The target is phosphoenolpyruvate--glycerone phosphotransferase.

Target sequence: MMEILIVSHSEAIAKGVKALLEQMAQDVVVKVTGGIDGEIGTSIDDIMQMFDSVEGEALCFYDIGSSKMNIEMALEMNDYSNIHIAHYPIVEGAFLASVESKIGKDYKGILESLSNNFEEK

Starting minibinder sequence: QKVKFEDLSPEQRATVDKFKEALKKFDAEFGLSAEFFERMENVLATIDGSEDLQRIAELFKEFLSEQRERYKQ

Predicted structure:
Amino acid sequence: MMEILIVSHSEAIAKGVKALLEQMAQDVVVKVTGGIDGEIGTSIDDIMQMFDSVEGEALCFYDIGSSKMNIEMALEMNDYSNIHIAHYPIVEGAFLASVESKIGKDYKGILESLSNNFEEK
Amino acid sequence: QKVKFEDLSPEQRATVDKFKEALKKFDAEFGLSAEFFERMENVLATIDGSEDLQRIAELFKEFLSEQRERYKQ
């Protein structure tokens, strides 16, 4: 089952997205990180800790460019070939991905659905 | 055929209510848009799952449509 990862510049946004996704897809693993010591930003160390915890494959969503850059940096620092960046809306896209993970779609099936529903950002 | 809230099991009704509460809370705290609700409606229309999942998804779509119309006022 695909895990869903959320990286946001705001801890509150990240937690809010997780709470929303869990309502429809309770058995899908959703992991989130955001904020630095209660302030706006992202921590590469927190991102890597989250990536290290993934069992199997995951789709990683982000809110803004600085979050994306930190994900890309984390991917360059370690071998996370099982972590796939999703360039789609953080809430709507992650919701679609969580439901489709629950249905049993793999990485390629979920990306196809995302590309059919949204413009790549 | 329209699915009614009263036709759901207690577990399915809880799922619908929790989704509505979570989304309203998210909207109140962070702000959403008519475009967000429209995209979510489209997502739910593409779900091909169990009969139970489709019934829940239909009620989610009704709620999302109501929120989308509220934003267009």

Nothing here is measured in a lab; all structures and binding effects are computational predictions.

What happens when the binder's threonine 15, in helix 1, changes to asparagine? Predicted affinity is lower. Thr15 only grazes the target's Gln23 and Gln26, and the new design has no reliably modelled position on the target, so the contacts leave the loss unexplained.

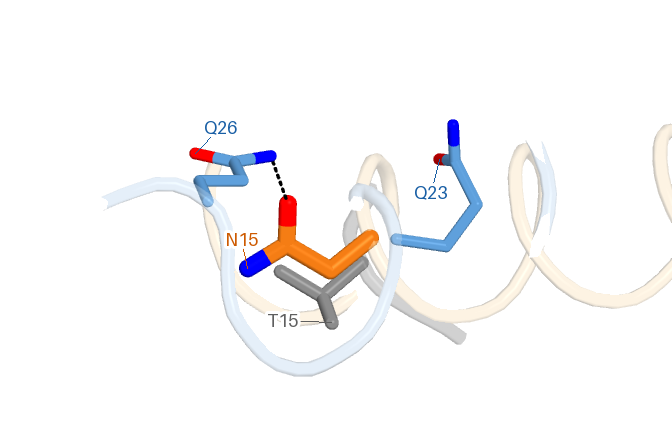
Threonine 15 to asparagine near the target's Gln23 and Gln26, with the old side chain gray, the new one orange and target residues blue. The close-ups each come from a single predicted structure, whose polar contacts are dashed; the text goes by what most predictions agree on, which may be fewer bonds.

How about alanine 22 to aspartate in helix 1, with aspartate 48 to histidine in a loop? Computed binding goes down sharply. Ala22 rests on the target's Leu20, and Asp48 skims its Ile103. A charge beside leucine may be costly, but the new complex is uncertain and neither change is isolated.

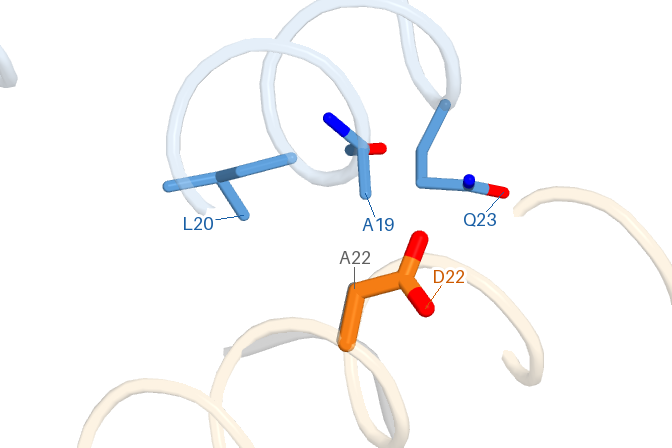
Alanine 22 to aspartate, overlaid on the earlier pose beside the target's Ala19, Leu20 and Gln23.

What comes of changing phenylalanine 30 to tyrosine, arginine 39 to glutamine and leucine 53 to methionine, one in each helix? Predicted binding is reduced. The original side chains meet the target at Ala12 and Ile13, Glu92 and Phe118, and Met24 and Ile103, respectively. Neutral glutamine cannot keep arginine's salt bridge to Glu92, though without a dependable structure any of the changes could be responsible.

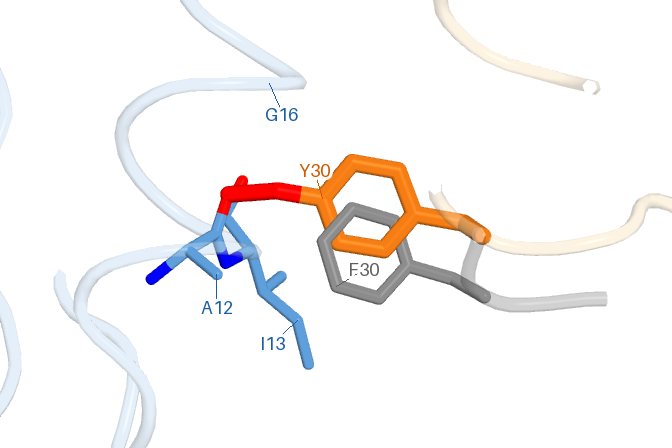
Phenylalanine 30 to tyrosine near the target's Ala12, Ile13 and Gly16.

And alanine 22 to asparagine? Predicted affinity is much higher, and this becomes the working design. Where alanine leans on the target's Leu20, asparagine lightly brushes Ala19, Leu20 and Gln23, while the binder's Phe26 gains contact with Leu20. A neutral amide may suit this partly polar spot, but such modest shifts hardly explain the size of the gain.

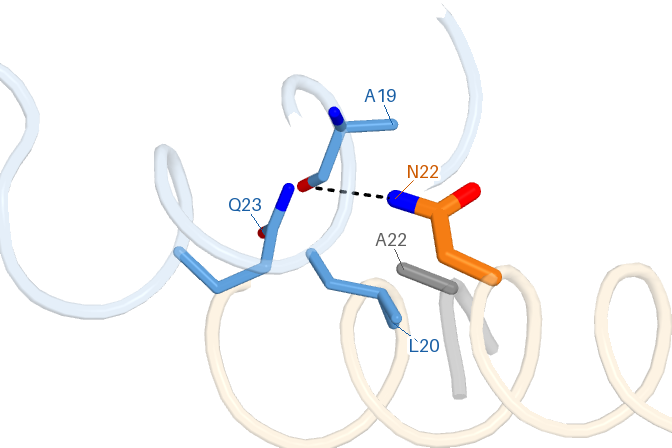
Alanine 22 to asparagine beside the target's Ala19, Leu20 and Gln23.

Does changing lysine 72 to leucine in helix 3 matter? Computed binding goes up, so the change stays. Neither side chain makes lasting contact with the target, and the interface offers no explanation.

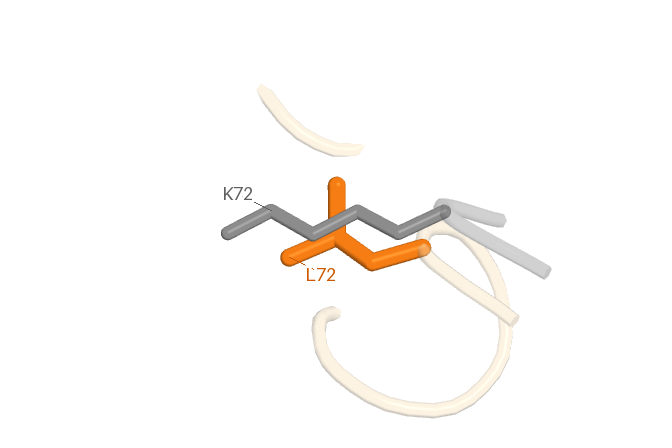
Lysine 72 to leucine, with no target residue close enough to draw.

What about glutamate 11 to lysine with leucine 23 to histidine, both in helix 1? By the model, this design is far less likely to bind, and its placement is uncertain. Glu11 has no steady partner on the target, whereas Leu23 sits against the target's Leu20. Putting a polar ring into that hydrophobic pairing is the likelier cause.

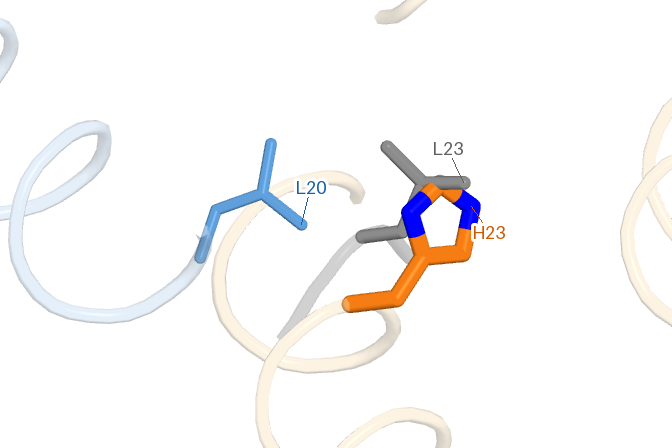
Leucine 23 to histidine beside the target's Leu20.

How does methionine 40 to serine fare in helix 2? Predicted affinity falls steeply. Met40 lies against the target's Glu92 and Phe95. No trustworthy complex emerges with serine, which is probably too short and polar to cover the aromatic ring.

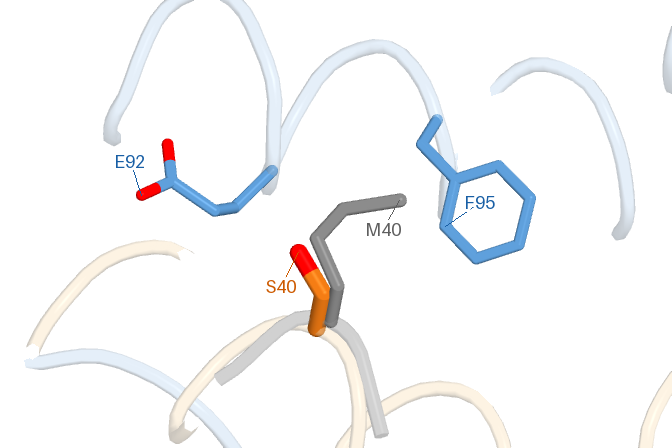
Methionine 40 to serine near the target's Glu92 and Phe95.

What if phenylalanine 26 changes to leucine in helix 1, and isoleucine 47 to phenylalanine in the loop? Predicted binding is greatly reduced. On the target, Leu26 keeps Gly16 and Val91 but lets go of Val17 and Leu20, while Phe47 keeps Val99 and adds Met24. The binder's Phe19 and Asn22 gain contacts as its Phe30, Val43 and Leu44 lose some. This design alone cannot separate the two changes.

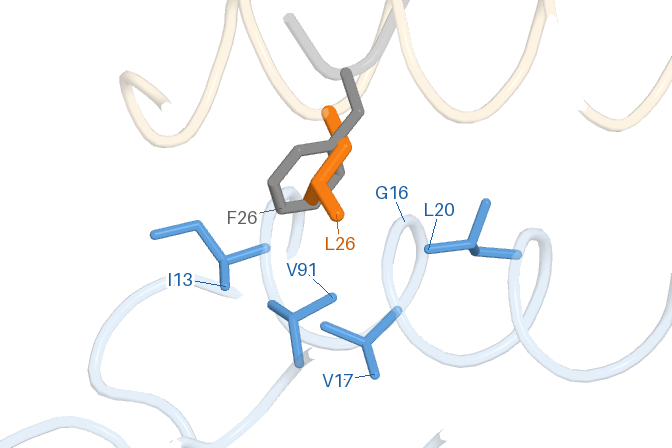
Phenylalanine 26 to leucine among the target's Gly16, Val17, Leu20 and Val91.

What does leucine 53 to glutamate do? Computed binding drops a long way, leaving no reliable pose. Leu53 nestles against the target's Met24, Lys102 and Ile103. Despite the lysine, these surroundings are largely nonpolar and plausibly a poor home for a carboxylate.

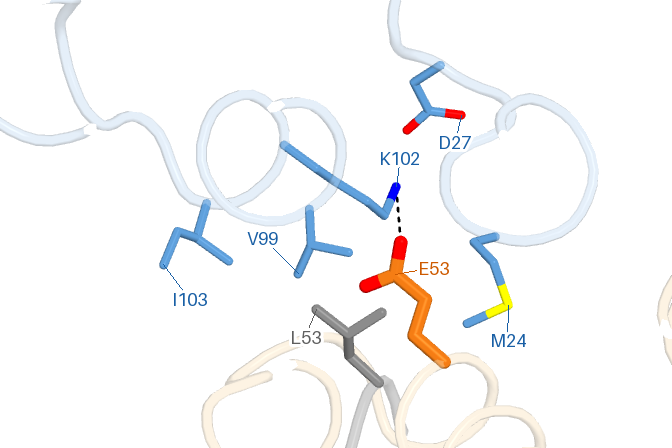
Leucine 53 to glutamate near the target's Met24, Lys102 and Ile103.

How does the model respond to phenylalanine 19 to leucine in helix 1? Predicted binding is essentially unchanged, and the change is not kept. Leucine holds on to the target's Gln23 and trades Phe95 for Met24, which the binder's Phe60 stops touching. The gains and losses may simply cancel.

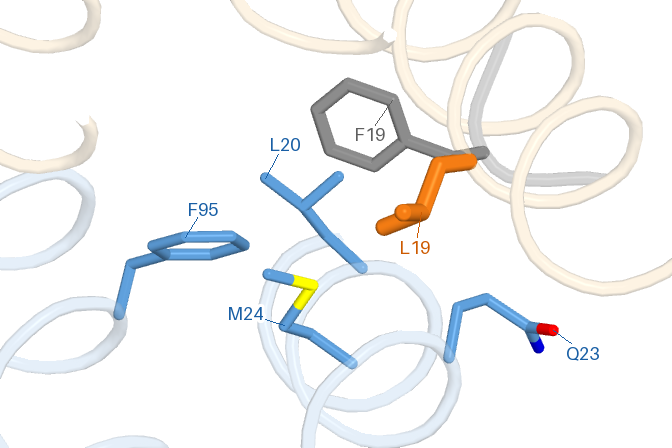
Phenylalanine 19 to leucine among the target's Leu20, Gln23, Met24 and Phe95.

What follows from combining threonine 15 to asparagine, phenylalanine 26 to proline and phenylalanine 30 to tyrosine? Predicted affinity is much lower, with no clear binding arrangement. In the working design, Thr15 meets the target's Gln23, and the two rings cover its Ala12, Ile13, Gly16, Val17, Leu20 and Val91. Proline could disrupt helix 1, although both other changes also appear in earlier designs that fare worse.

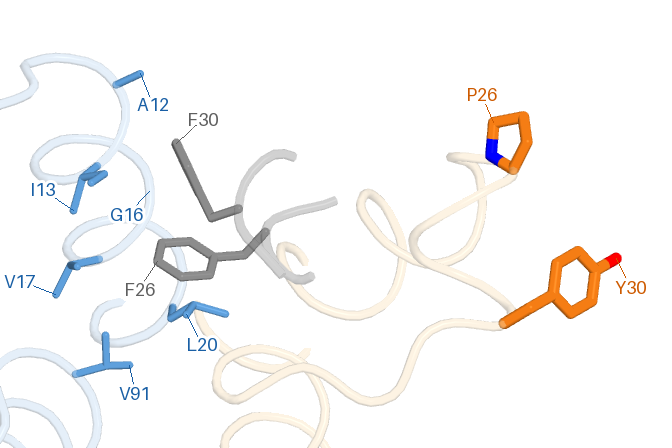
Phenylalanine 26 to proline and phenylalanine 30 to tyrosine, overlaid on the earlier pose near the target's Ile13, Leu20 and Val91.

What about isoleucine 47 to phenylalanine by itself? Computed binding goes down sharply, so this change could account for the earlier loss alongside Leu26. The ring keeps the target's Val99 and reaches its Ile103, while the binder's Leu44 and Leu53 lose Met24 and Ile103, respectively. It may be too bulky for this loop position.

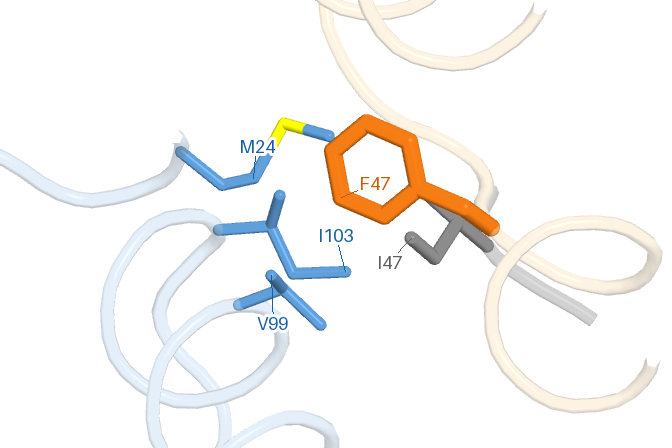
Isoleucine 47 to phenylalanine near the target's Met24, Val99 and Ile103.

And threonine 46 to serine in helix 2, with glycine 49 to phenylalanine in the loop? Predicted binding is improved, and both join the working design. The old residues scarcely reach the target. Now Ser46 hydrogen-bonds to its Asn117, and Phe49 covers its Met24 and Val99; either could drive the gain. The binder's Ile47 also picks up the target's Leu96. Leu44 and Leu53 again give up the contacts lost with Phe47, so those losses alone seem not to explain that result.

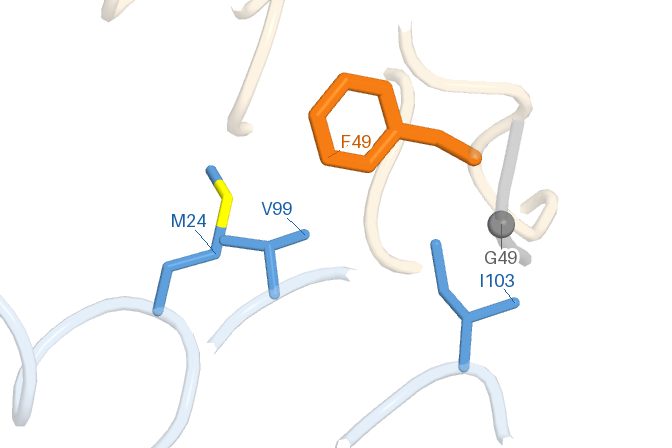
Glycine 49 to phenylalanine near the target's Met24, Val99 and Ile103.

What happens on returning asparagine 22 to alanine while changing phenylalanine 30 to histidine? Predicted affinity holds about level, and neither is adopted. Ala22 settles on the target's Leu20, and His30 keeps phenylalanine's partners, Ala12 and Ile13. The binder's Thr15 and Phe60 lose the target's Gln23 and Phe95, respectively, at little apparent net cost.

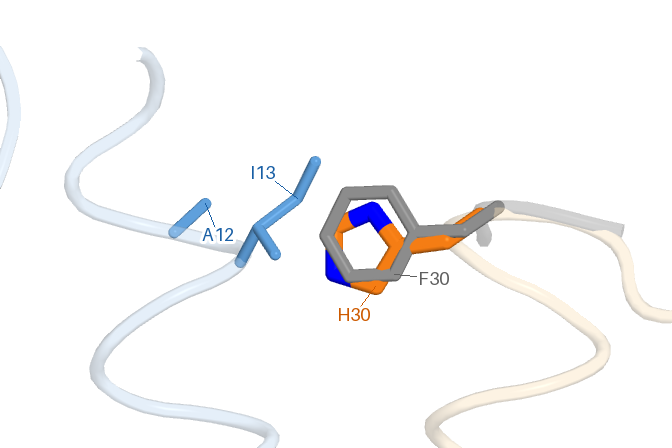
Phenylalanine 30 to histidine beside the target's Ala12 and Ile13.

How about phenylalanine 30 to leucine? The model rates this design less likely to bind. Leucine keeps the target's Ile13 but not its Ala12. That lost coverage may outweigh a new contact between the binder's Asn22 and the target's Ala19.

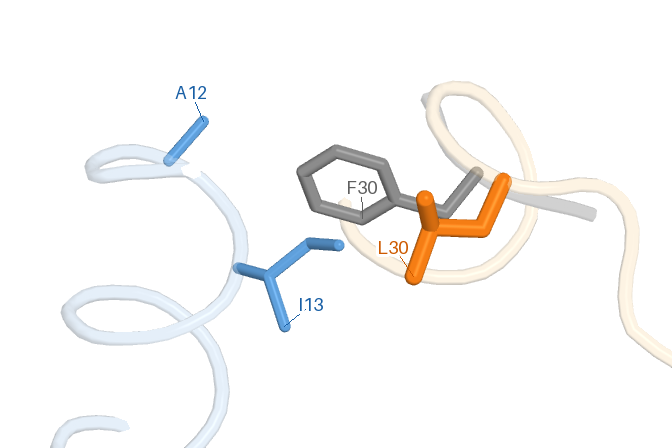
Phenylalanine 30 to leucine beside the target's Ala12 and Ile13.

Does leucine 23 to methionine make a difference? Computed binding hardly moves, so leucine stays. Both side chains rest on the target's Leu20, suggesting that either hydrophobic shape serves, although the binder's Ile56 loses touch with the target's Met24.

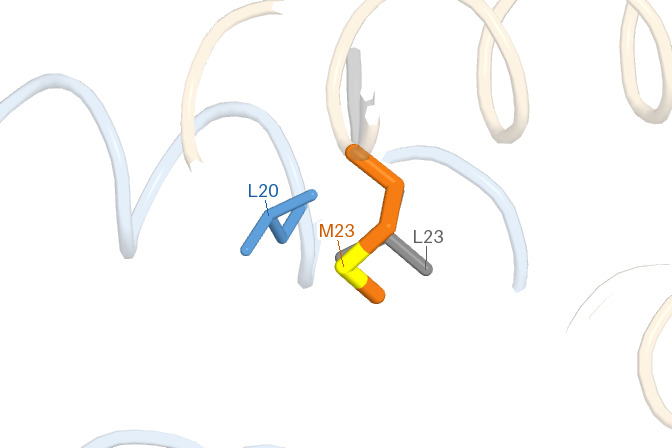
Leucine 23 to methionine beside the target's Leu20.

What does phenylalanine 30 to histidine do alone? Predicted affinity is lower. Histidine still meets the target's Ala12 and Ile13, perhaps less comfortably given its polarity, and the binder's Phe60 loses the target's Phe95. Since the same change is neutral alongside Ala22, asparagine's earlier advantage seems to depend on its surroundings.

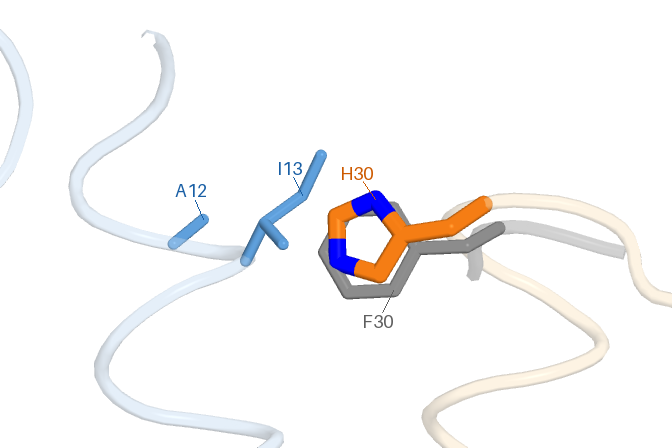
Phenylalanine 30 to histidine near the target's Ala12 and Ile13.

What comes of phenylalanine 19 to leucine, phenylalanine 26 to leucine and phenylalanine 30 to methionine together? Computed binding goes up, and all three are kept. On the target, Leu19 trades Phe95 for Met24, Leu26 retains all of phenylalanine's partners, and Met30 keeps Ile13 while swapping Ala12 for Val91. The binder's Glu29 now covers Ala12, and its Asn22 settles against the target's Ala19 and Leu20. Slimmer side chains may let helix 1 seat more snugly, but no single change can take the credit.

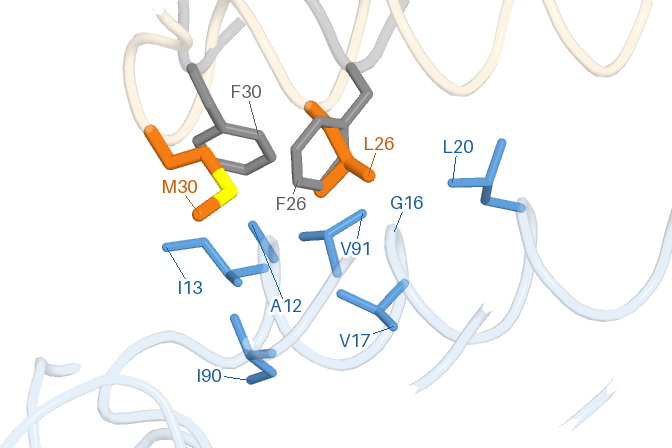
Phenylalanine 26 to leucine and phenylalanine 30 to methionine near the target's Ala12, Ile13, Leu20 and Val91.

And phenylalanine 49 to tyrosine, with alanine 57 to leucine in helix 3? Predicted binding is reduced. Tyr49 loses phenylalanine's hold on the target's Met24 and Val99, while Leu57 presses on Met24, which alanine only grazes. The hydroxyl may be unwelcome there, or leucine may crowd out the ring.

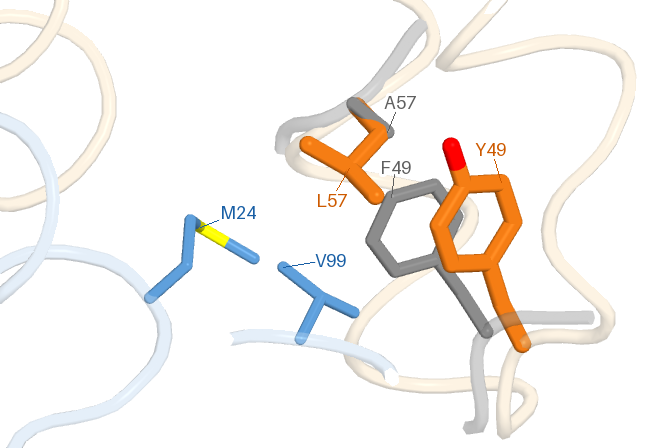
Phenylalanine 49 to tyrosine and alanine 57 to leucine near the target's Met24 and Val99.

The best design overall carries Leu19, Asn22, Leu26, Met30, Ser46, Phe49 and Leu72. Its interface is confidently modelled, and its predicted affinity is much higher than the starting binder's.

Best sequence: QKVKFEDLSPEQRATVDKLKENLKKLDAEMGLSAEFFERMENVLASIDFSEDLQRIAELFKEFLSEQRERYLQ

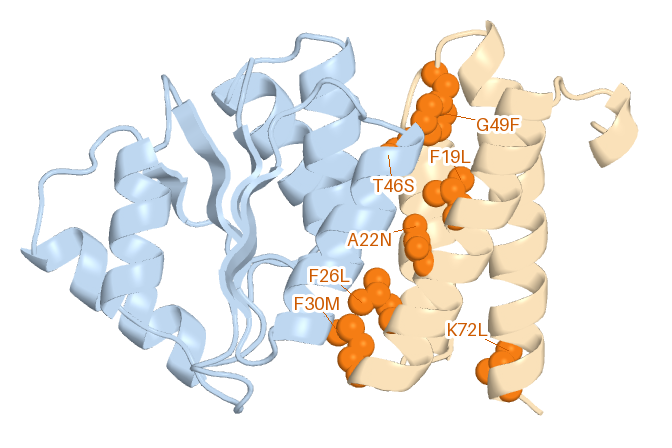
The whole complex, with the target pale blue, the binder pale orange and side chains that differ from the start as orange spheres.

For this target, the predictions favor a mostly hydrophobic face with a few polar anchors. In helix 1, leucines at 19, 23 and 26 and methionine at 30 work as a set, covering the target's Ile13, Gly16, Val17, Leu20, Met24 and Val91. Binder position 22 suits a small neutral residue, with asparagine hydrogen-bonding to the backbone of the target's Ala19.

In helix 2, the binder's nonpolar Phe36, Met40, Val43 and Leu44 cover the target's Val91, Phe95, Leu96 and Phe118. Arg39 forms a salt bridge with the target's Glu92, and Ser46 a hydrogen bond with its Asn117. Farther along, the binder's hydrophobic Ile47, Phe49 and Leu53 cover the target's patch around Met24 and Val99.

The predictions disfavor asparagine at binder position 15, serine at 40, phenylalanine at 47, glutamate at 53, and leucine or histidine as lone changes at 30. Aspartate at 22, histidine at 23, proline at 26 and tyrosine at 30 or 49 also look risky, though each is seen only alongside other changes.